Scientist: The target is a VRR-NUC domain-containing protein from Geodermatophilaceae: MAEYRMSEAQLQDAILELAELRGWLFFHDYDSRRNNPGWPDLFLLHPRTGEIVIAELKAARGRLSGDQKVWIAAFAVAGITVHVWRPIDLTNGQINRALTPGTAPSRTVVTCYPVERYL

The starting minibinder is: DFVAEKLEEIEEYMEELKAAESSEETKEDLIKAVANLKAIVKKFAASDLSDEMKKEVIKGLMNLLEDLLEKFKDAEKAEKEKQ

Structure prediction before any mutation:
Amino acid sequence: MAEYRMSEAQLQDAILELAELRGWLFFHDYDSRRNNPGWPDLFLLHPRTGEIVIAELKAARGRLSGDQKVWIAAFAVAGITVHVWRPIDLTNGQINRALTPGTAPSRTVVTCYPVERYL
Amino acid sequence: DFVAEKLEEIEEYMEELKAAESSEETKEDLIKAVANLKAIVKKFAASDLSDEMKKEVIKGLMNLLEDLLEKFKDAEKAEKEKQ
């Protein structure tokens, strides 16, 4: 078990590799550098299913900053879940379930999942 | 007004995707992703967040959208140069 020694960057790399294999479009705050402090690290969009997954990544003992908590709360006010993932979540099924496309995405962003074209 | 302006920008990006020279399957997938981002923007606009927080969230979502479209355009350029 390597999760207690896995860095946040190593966790991110593992998640992005899995997401790419499953057809997710992804970007992480590292690429953007334009976002405010605490903005979530990772946004994943699945073009085929319309699913959106948002996550903050932490090492095993990493703590959320006050800014990160503010953003997570703001998303929650809008009914959008931001996951907080740690290395253990690679093995406990949480990340695998969230990144399995075409399943019931009820726990992520349900209202955004089926995008209807009703102008 | 800020929200209406950003929603219009998203629509412009969707029209840009429809005009792109890529497979219809790829365009449909990206249009669906952009439409989902538009729906999220609308969800924040209707929320009880302060106007300041709404602006900050929507700016971050627009940055996300711009990054998505840039990656798509870069991939399309690379594919054309192989032909």

Colleague: All the structures and outcomes here are computational predictions, judged at the binding interface rather than measured.

Scientist: The first round pairs Leu37Val in the binder's second helix with Glu66Ser in its third. What happens?

Colleague: The predicted effect is strongly negative, so the starting design remains the running best. Binder Leu37 rests against target Leu45, while Glu66 only grazes target Arg34. With both shortened, the model cannot place the binder reliably. Valine may fall short of Leu45, but either swap could be responsible.

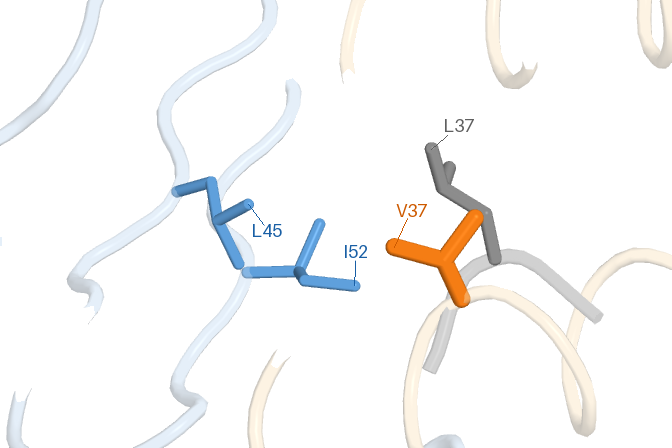
Leu37Val near target Leu45 and Ile52, with the old side chain in gray, the new one in orange and target residues in blue. In every panel, a dashed line is a polar contact in that particular model; the description keeps to bonds found in a majority of the models.

Scientist: What about Asn63His, in the third helix?

Colleague: It is predicted to be very harmful and is dropped. Binder Asn63 lies against target Arg34 and hydrogen-bonds to target Asn35. Histidine leaves no dependable binding arrangement, perhaps because its ring cannot fit where the small amide meets this polar loop.

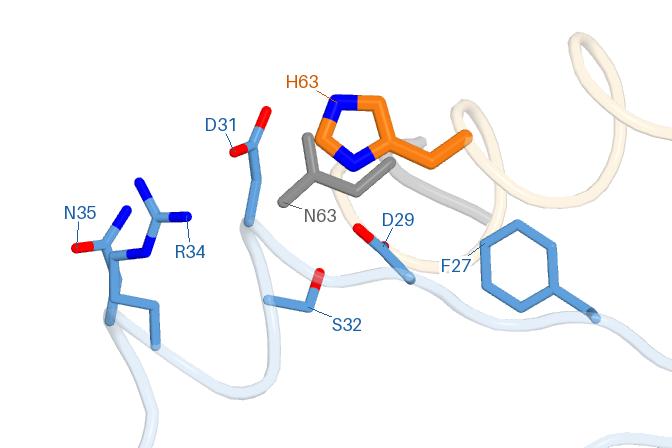
Asn63His beside target Asp31, Arg34 and Asn35.

Scientist: And Ala39Val in the second helix, together with Val57Ile in the third?

Colleague: That variant is less likely to bind, by the model, and neither swap stays. Position 39 makes no consistent contact either way. Binder Val57 touches target Trp71, and isoleucine also reaches target Trp39. Meanwhile, target Leu45 trades binder Leu37 for Leu68. Extra bulk may disturb the fit, though the contacts don't single out a culprit.

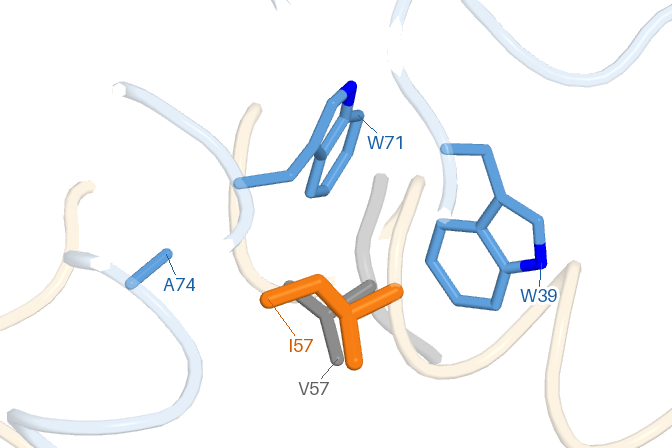
Val57Ile with target Trp39, Trp71 and Ala74.

Scientist: How does Ile40Leu, in the second helix, fare?

Colleague: The predicted effect is positive, and Leu40 enters the running best. Both side chains nestle against target Ile52 and Ile80, so the contacts alone don't explain the gain. Leucine branches farther from the backbone and generally favors helices more, which may let it settle better onto this hydrophobic patch.

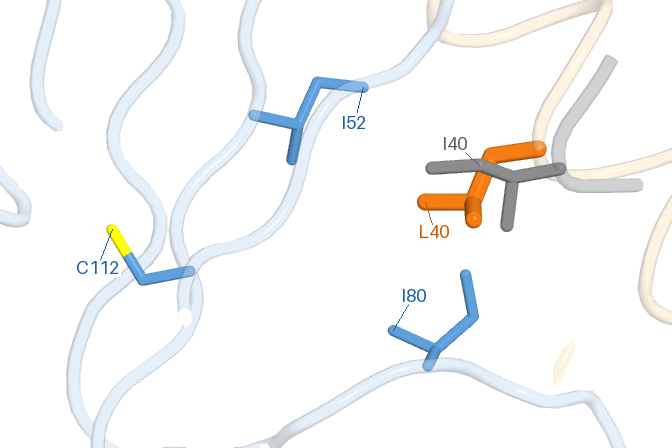
Ile40Leu with target Ile52, Ile80 and Cys112.

Scientist: With Leu40 in place, what does Asn63His do?

Colleague: Again it is predicted to do great harm and is discarded. Histidine keeps neither of asparagine's contacts with target Arg34 and Asn35, and the binder shifts. Binder Asn36 leaves target Ile52, Glu56 loses its hydrogen bond to the target's own Asn36, and Glu66 loses a salt bridge to target Arg34. A poor fit here seems to spread across the interface.

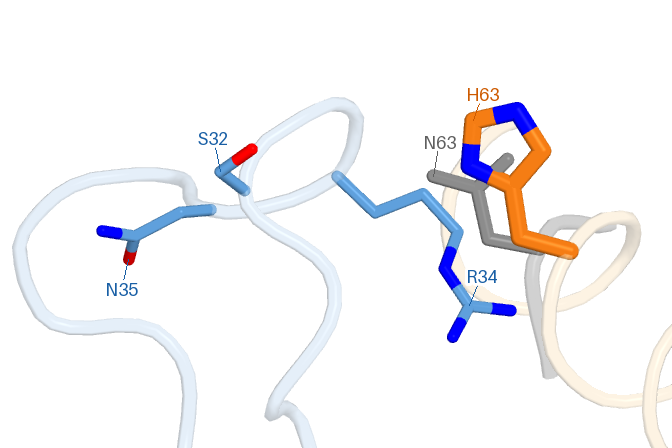
Asn63His near target Ser32, Arg34 and Asn35.

Scientist: What does the model make of Asp67Leu, farther along the third helix?

Colleague: The binder becomes far less likely to bind, so the running best stands. Asp67 only brushes target Phe27, Asp31, Ser32 and Arg34 in this design, yet with leucine no reliable placement emerges. Such light contacts don't explain so large a loss.

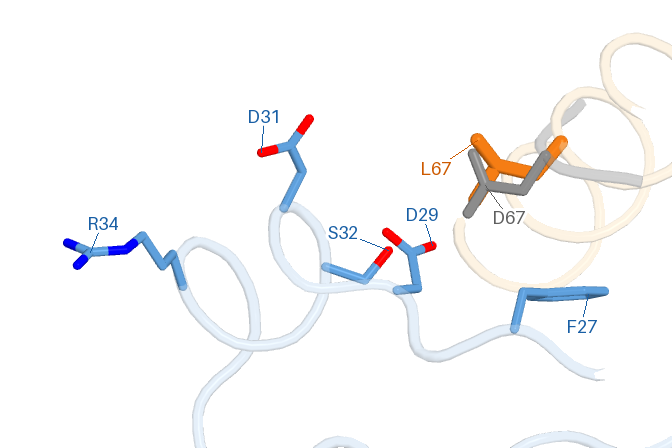
Asp67Leu among target Phe27, Asp31, Ser32 and Arg34.

Scientist: And Gly60Ala, in the same helix?

Colleague: It is predicted to be harmful, and glycine stays. Binder Gly60 skims target Asn35 and Trp39. Alanine's methyl group presses on Trp39, and the binder moves. Its Glu56 gains target Trp71, but its Asn36, Leu61 and Asn63 lose contacts with target Ile52, Trp39 and Asn35, respectively. Glycine probably allows an especially close approach.

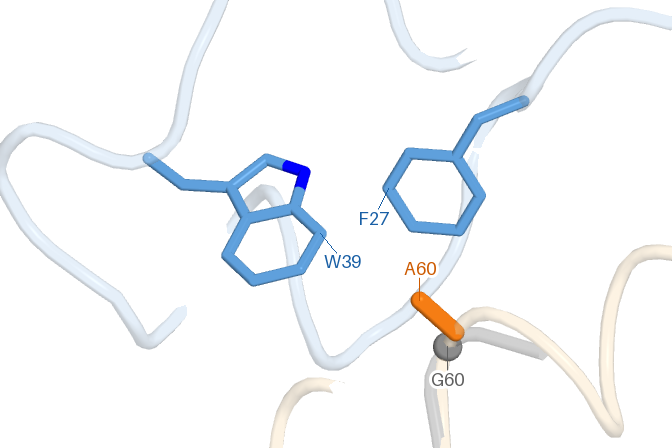
Gly60Ala near target Phe27 and Trp39, with the old binder overlaid on the new pose.

Scientist: What comes of Glu56His, also in the third helix?

Colleague: The predicted effect is negative, so it is set aside. Histidine preserves glutamate's hydrogen bond to target Asn36 and adds contact with target Trp71. That doesn't account for the decline, although losing the negative charge or flexibility might matter.

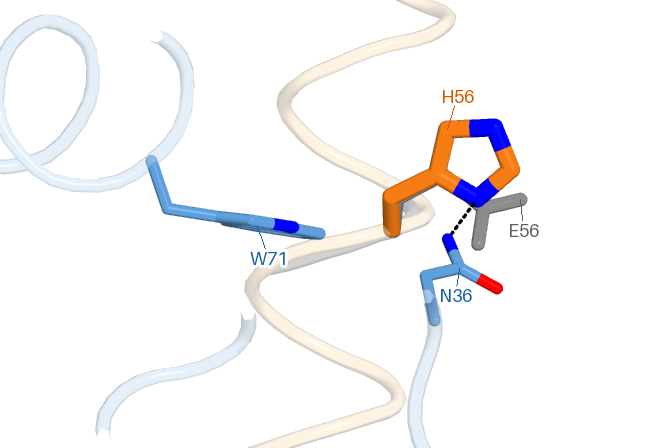
Glu56His with target Asn36 and Trp71.

Scientist: The next round combines Leu64Asp and Lys71Gln in that helix. How does it go?

Colleague: The pair is predicted to be severely harmful and is not kept. Binder Leu64 sits against target Phe27 and Phe43, and Lys71 also leans on Phe27. Afterward, the model finds no convincing way to dock the binder. Burying a charge against aromatic rings is the likelier problem, but the swaps aren't separated.

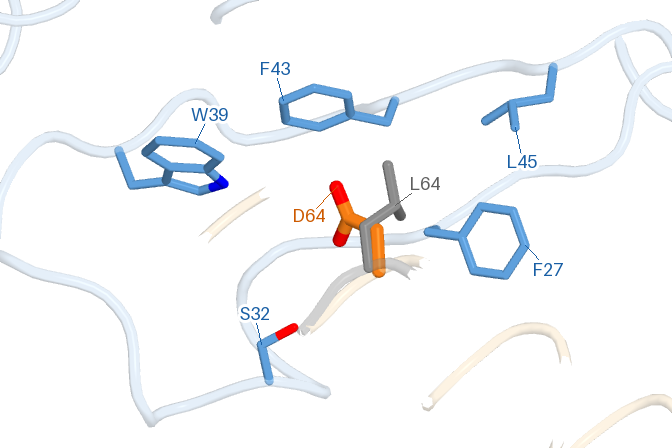
Leu64Asp near target Phe27, Trp39 and Phe43, with the variant overlaid on the earlier pose.

Scientist: How about Leu37Met with Lys43Glu, both in the second helix?

Colleague: By the model, binding is much less likely, and both are dropped. Binder Leu37 meets target Leu45 and Lys43 lies along target Ile80, whereas the variant has no trustworthy placement. Methionine's flexibility could contribute, as could glutamate bringing a negative charge close to a nonpolar surface.

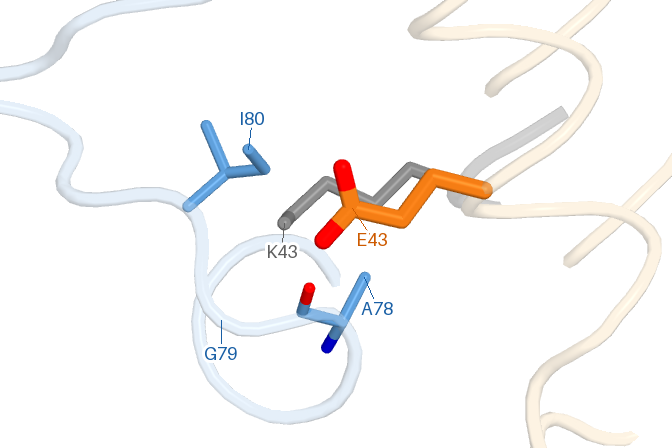
Lys43Glu near target Ala78, Gly79 and Ile80, with the variant overlaid on the earlier pose.

Scientist: What happens with Gly60Phe?

Colleague: Its predicted effect is negative, leaving the running best unchanged. Where glycine makes only glancing contact, the ring reaches target Asp29, Trp39 and Phe43. The binder shifts, and its Val57 gains target Trp39, but its Lys32, Asn36 and Leu37 come away from target Pro47, Ile52 and Leu45. As with alanine, filling this space seems to cost contacts elsewhere.

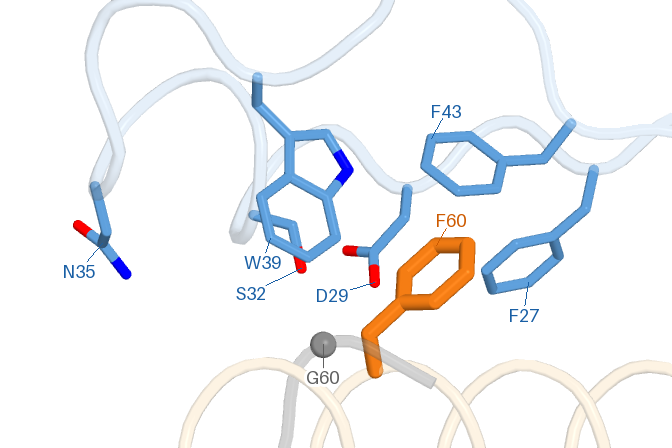
Gly60Phe with target Asp29, Trp39 and Phe43.

Scientist: And Leu49Gln, in the loop between the second and third helices?

Colleague: It is predicted to be highly harmful, so leucine remains. Binder Leu49 covers Ala74 and Val77 on a target helix, and with glutamine the binder's position becomes uncertain. Those nonpolar side chains offer an amide no hydrogen-bond partner, which likely explains the loss.

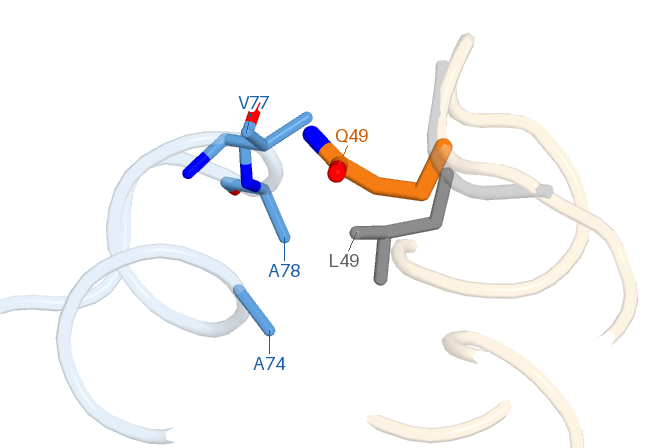
Leu49Gln near target Ala74, Val77 and Ala78, with the variant overlaid on the earlier pose.

Scientist: What does Ala33Leu, in the second helix, do?

Colleague: This swap is predicted to be helpful and joins Leu40 in the running best. Alanine scarcely reaches target Leu45, while leucine fits against Leu45, His46, Pro47 and Gly50, apparently filling vacant space. Its neighbors adjust: binder Leu37 moves from target Leu45 to Ile52, and Lys32 and Asn36 give up target Pro47 and Ile52. Binder Glu56 also gains target Trp71.

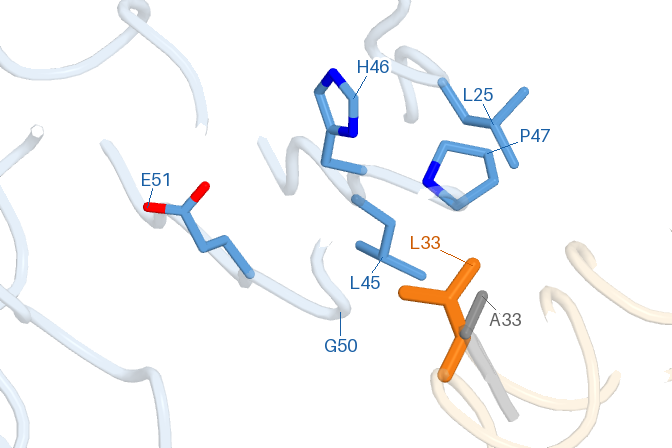
Ala33Leu with target Leu45, His46, Pro47 and Gly50.

Scientist: And Asn36Ala, a turn farther along the binder's helix?

Colleague: It is predicted to be harmless but brings no clear gain, so it isn't carried forward. Asparagine's hydrogen bond to the backbone of target Gly50 gives way to alanine's contact with target Ile52, and binder Lys32 picks up target Thr49. The exchange appears roughly even.

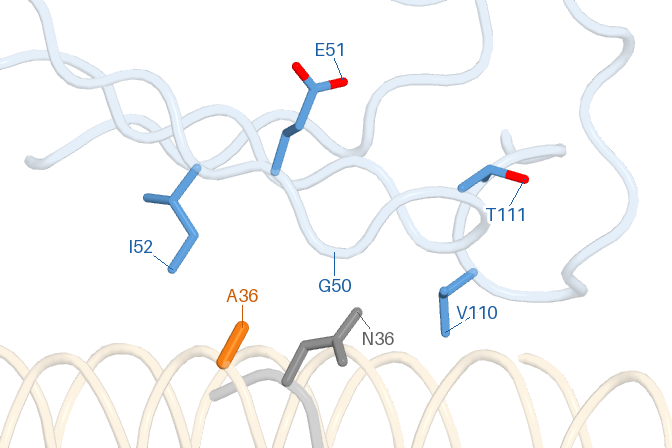
Asn36Ala near target Gly50, Glu51 and Ile52.

Scientist: How does Lys43Arg compare?

Colleague: The predicted effect is neutral, and lysine stays. Binder Lys43 rests on target Gly79 and Ile80. Arginine keeps Ile80, reaches target Ala78 and Thr111, and hydrogen-bonds to the former's backbone and to the latter. These bonds may merely replace ones made with water.

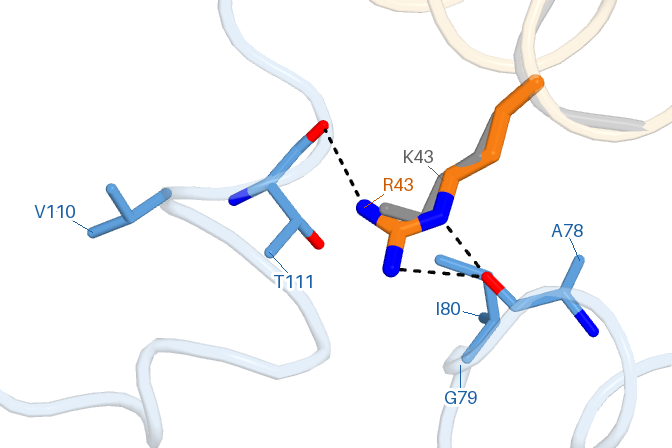
Lys43Arg with target Ala78, Ile80 and Thr111.

Scientist: What about its neighbor, Phe44Tyr?

Colleague: The model makes this variant far less likely to bind, and it is dropped. Both rings contact target Phe75, Ala78 and Ile80, but with tyrosine, binder Ser47 loses target Ala78. The added hydroxyl may crowd this hydrophobic pocket or be buried without a partner.

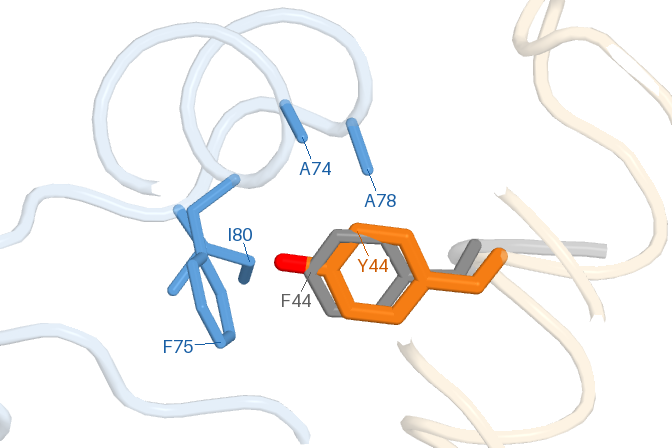
Phe44Tyr with target Phe75, Ala78 and Ile80.

Scientist: And Val57Ala together with Asp67Leu?

Colleague: The predicted effect is positive, and both enter the running best. Binder Ala57 still touches target Trp71, as valine does. Asp67 now has a salt bridge to target Arg34 and contact with Phe27; leucine gives up the bridge and lies against Phe27 and Tyr30. Target Tyr30 also hydrogen-bonds to binder Gly60's backbone and meets binder Asn63, which leaves target Arg34 and hydrogen-bonds to target Asp31. Binder Glu56 loses its bond to target Asn36.

Asp67Leu alone fares very badly in the earlier round, so context matters. Smaller Ala57 may let the helix settle differently, but Leu33 is also present now, and no single swap can take the credit.

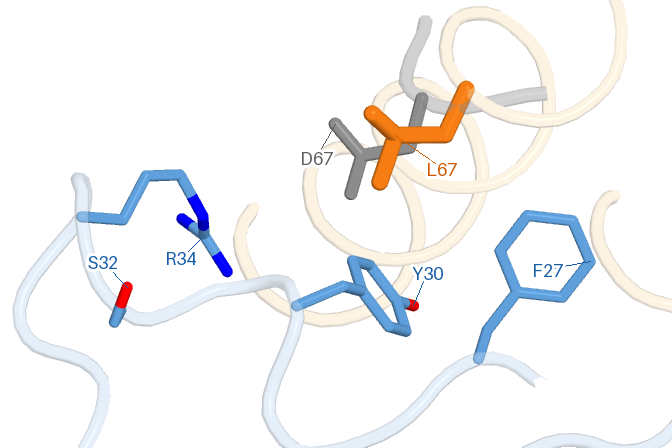
Asp67Leu with target Phe27, Tyr30 and Arg34.

Scientist: Which design is best overall?

Colleague: The one carrying Ala33Leu, Ile40Leu, Val57Ala and Asp67Leu. By the model, it is far more likely to bind than the start, and its interface is predicted with confidence. Its sequence is: DFVAEKLEEIEEYMEELKAAESSEETKEDLIKLVANLKALVKKFAASDLSDEMKKEAIKGLMNLLELLLEKFKDAEKAEKEKQ

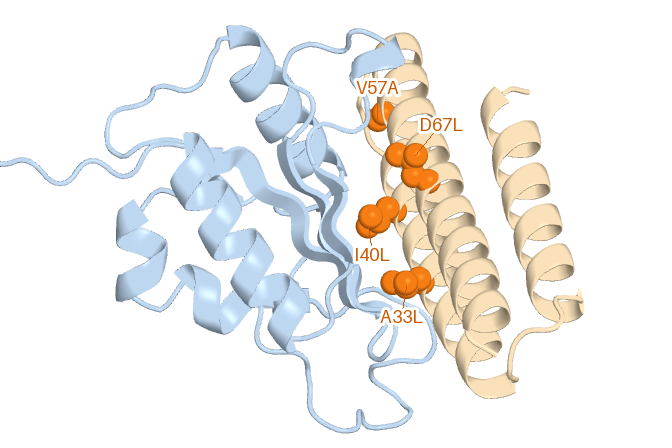
The final complex, with the target in pale blue, the binder in pale orange and side chains that differ from the start as orange spheres.

Scientist: So what does this target want from a binder?

Colleague: The predictions favor a closely fitted hydrophobic surface across two helices and their connecting loop. On the second helix, that means leucines at 33, 37 and 40 over the target's Leu45, Pro47, Ile52 and Ile80, with Phe44 against target Phe75 and Ala78. In the loop, Leu49 covers target Ala74 and Val77.

On the third helix, Met53 and a small residue at 57 meet target Trp71, Leu61 meets Trp39, and Leu64 and Leu68 gather around Phe27. Leu67 adds to that aromatic patch, but is favored only alongside the other swaps. The model prefers glycine at 60 for a close approach, asparagine at 63 for the target's polar loop, and glutamate over histidine at 56. It tolerates alanine at 36 and arginine at 43.

The predictions argue against polar groups at binder positions 44 and 49, probably against charge at 64, and against histidine at 63 or added bulk at 60. Extra contacts alone are no guide, since they seem to help only when the rest of the interface still fits.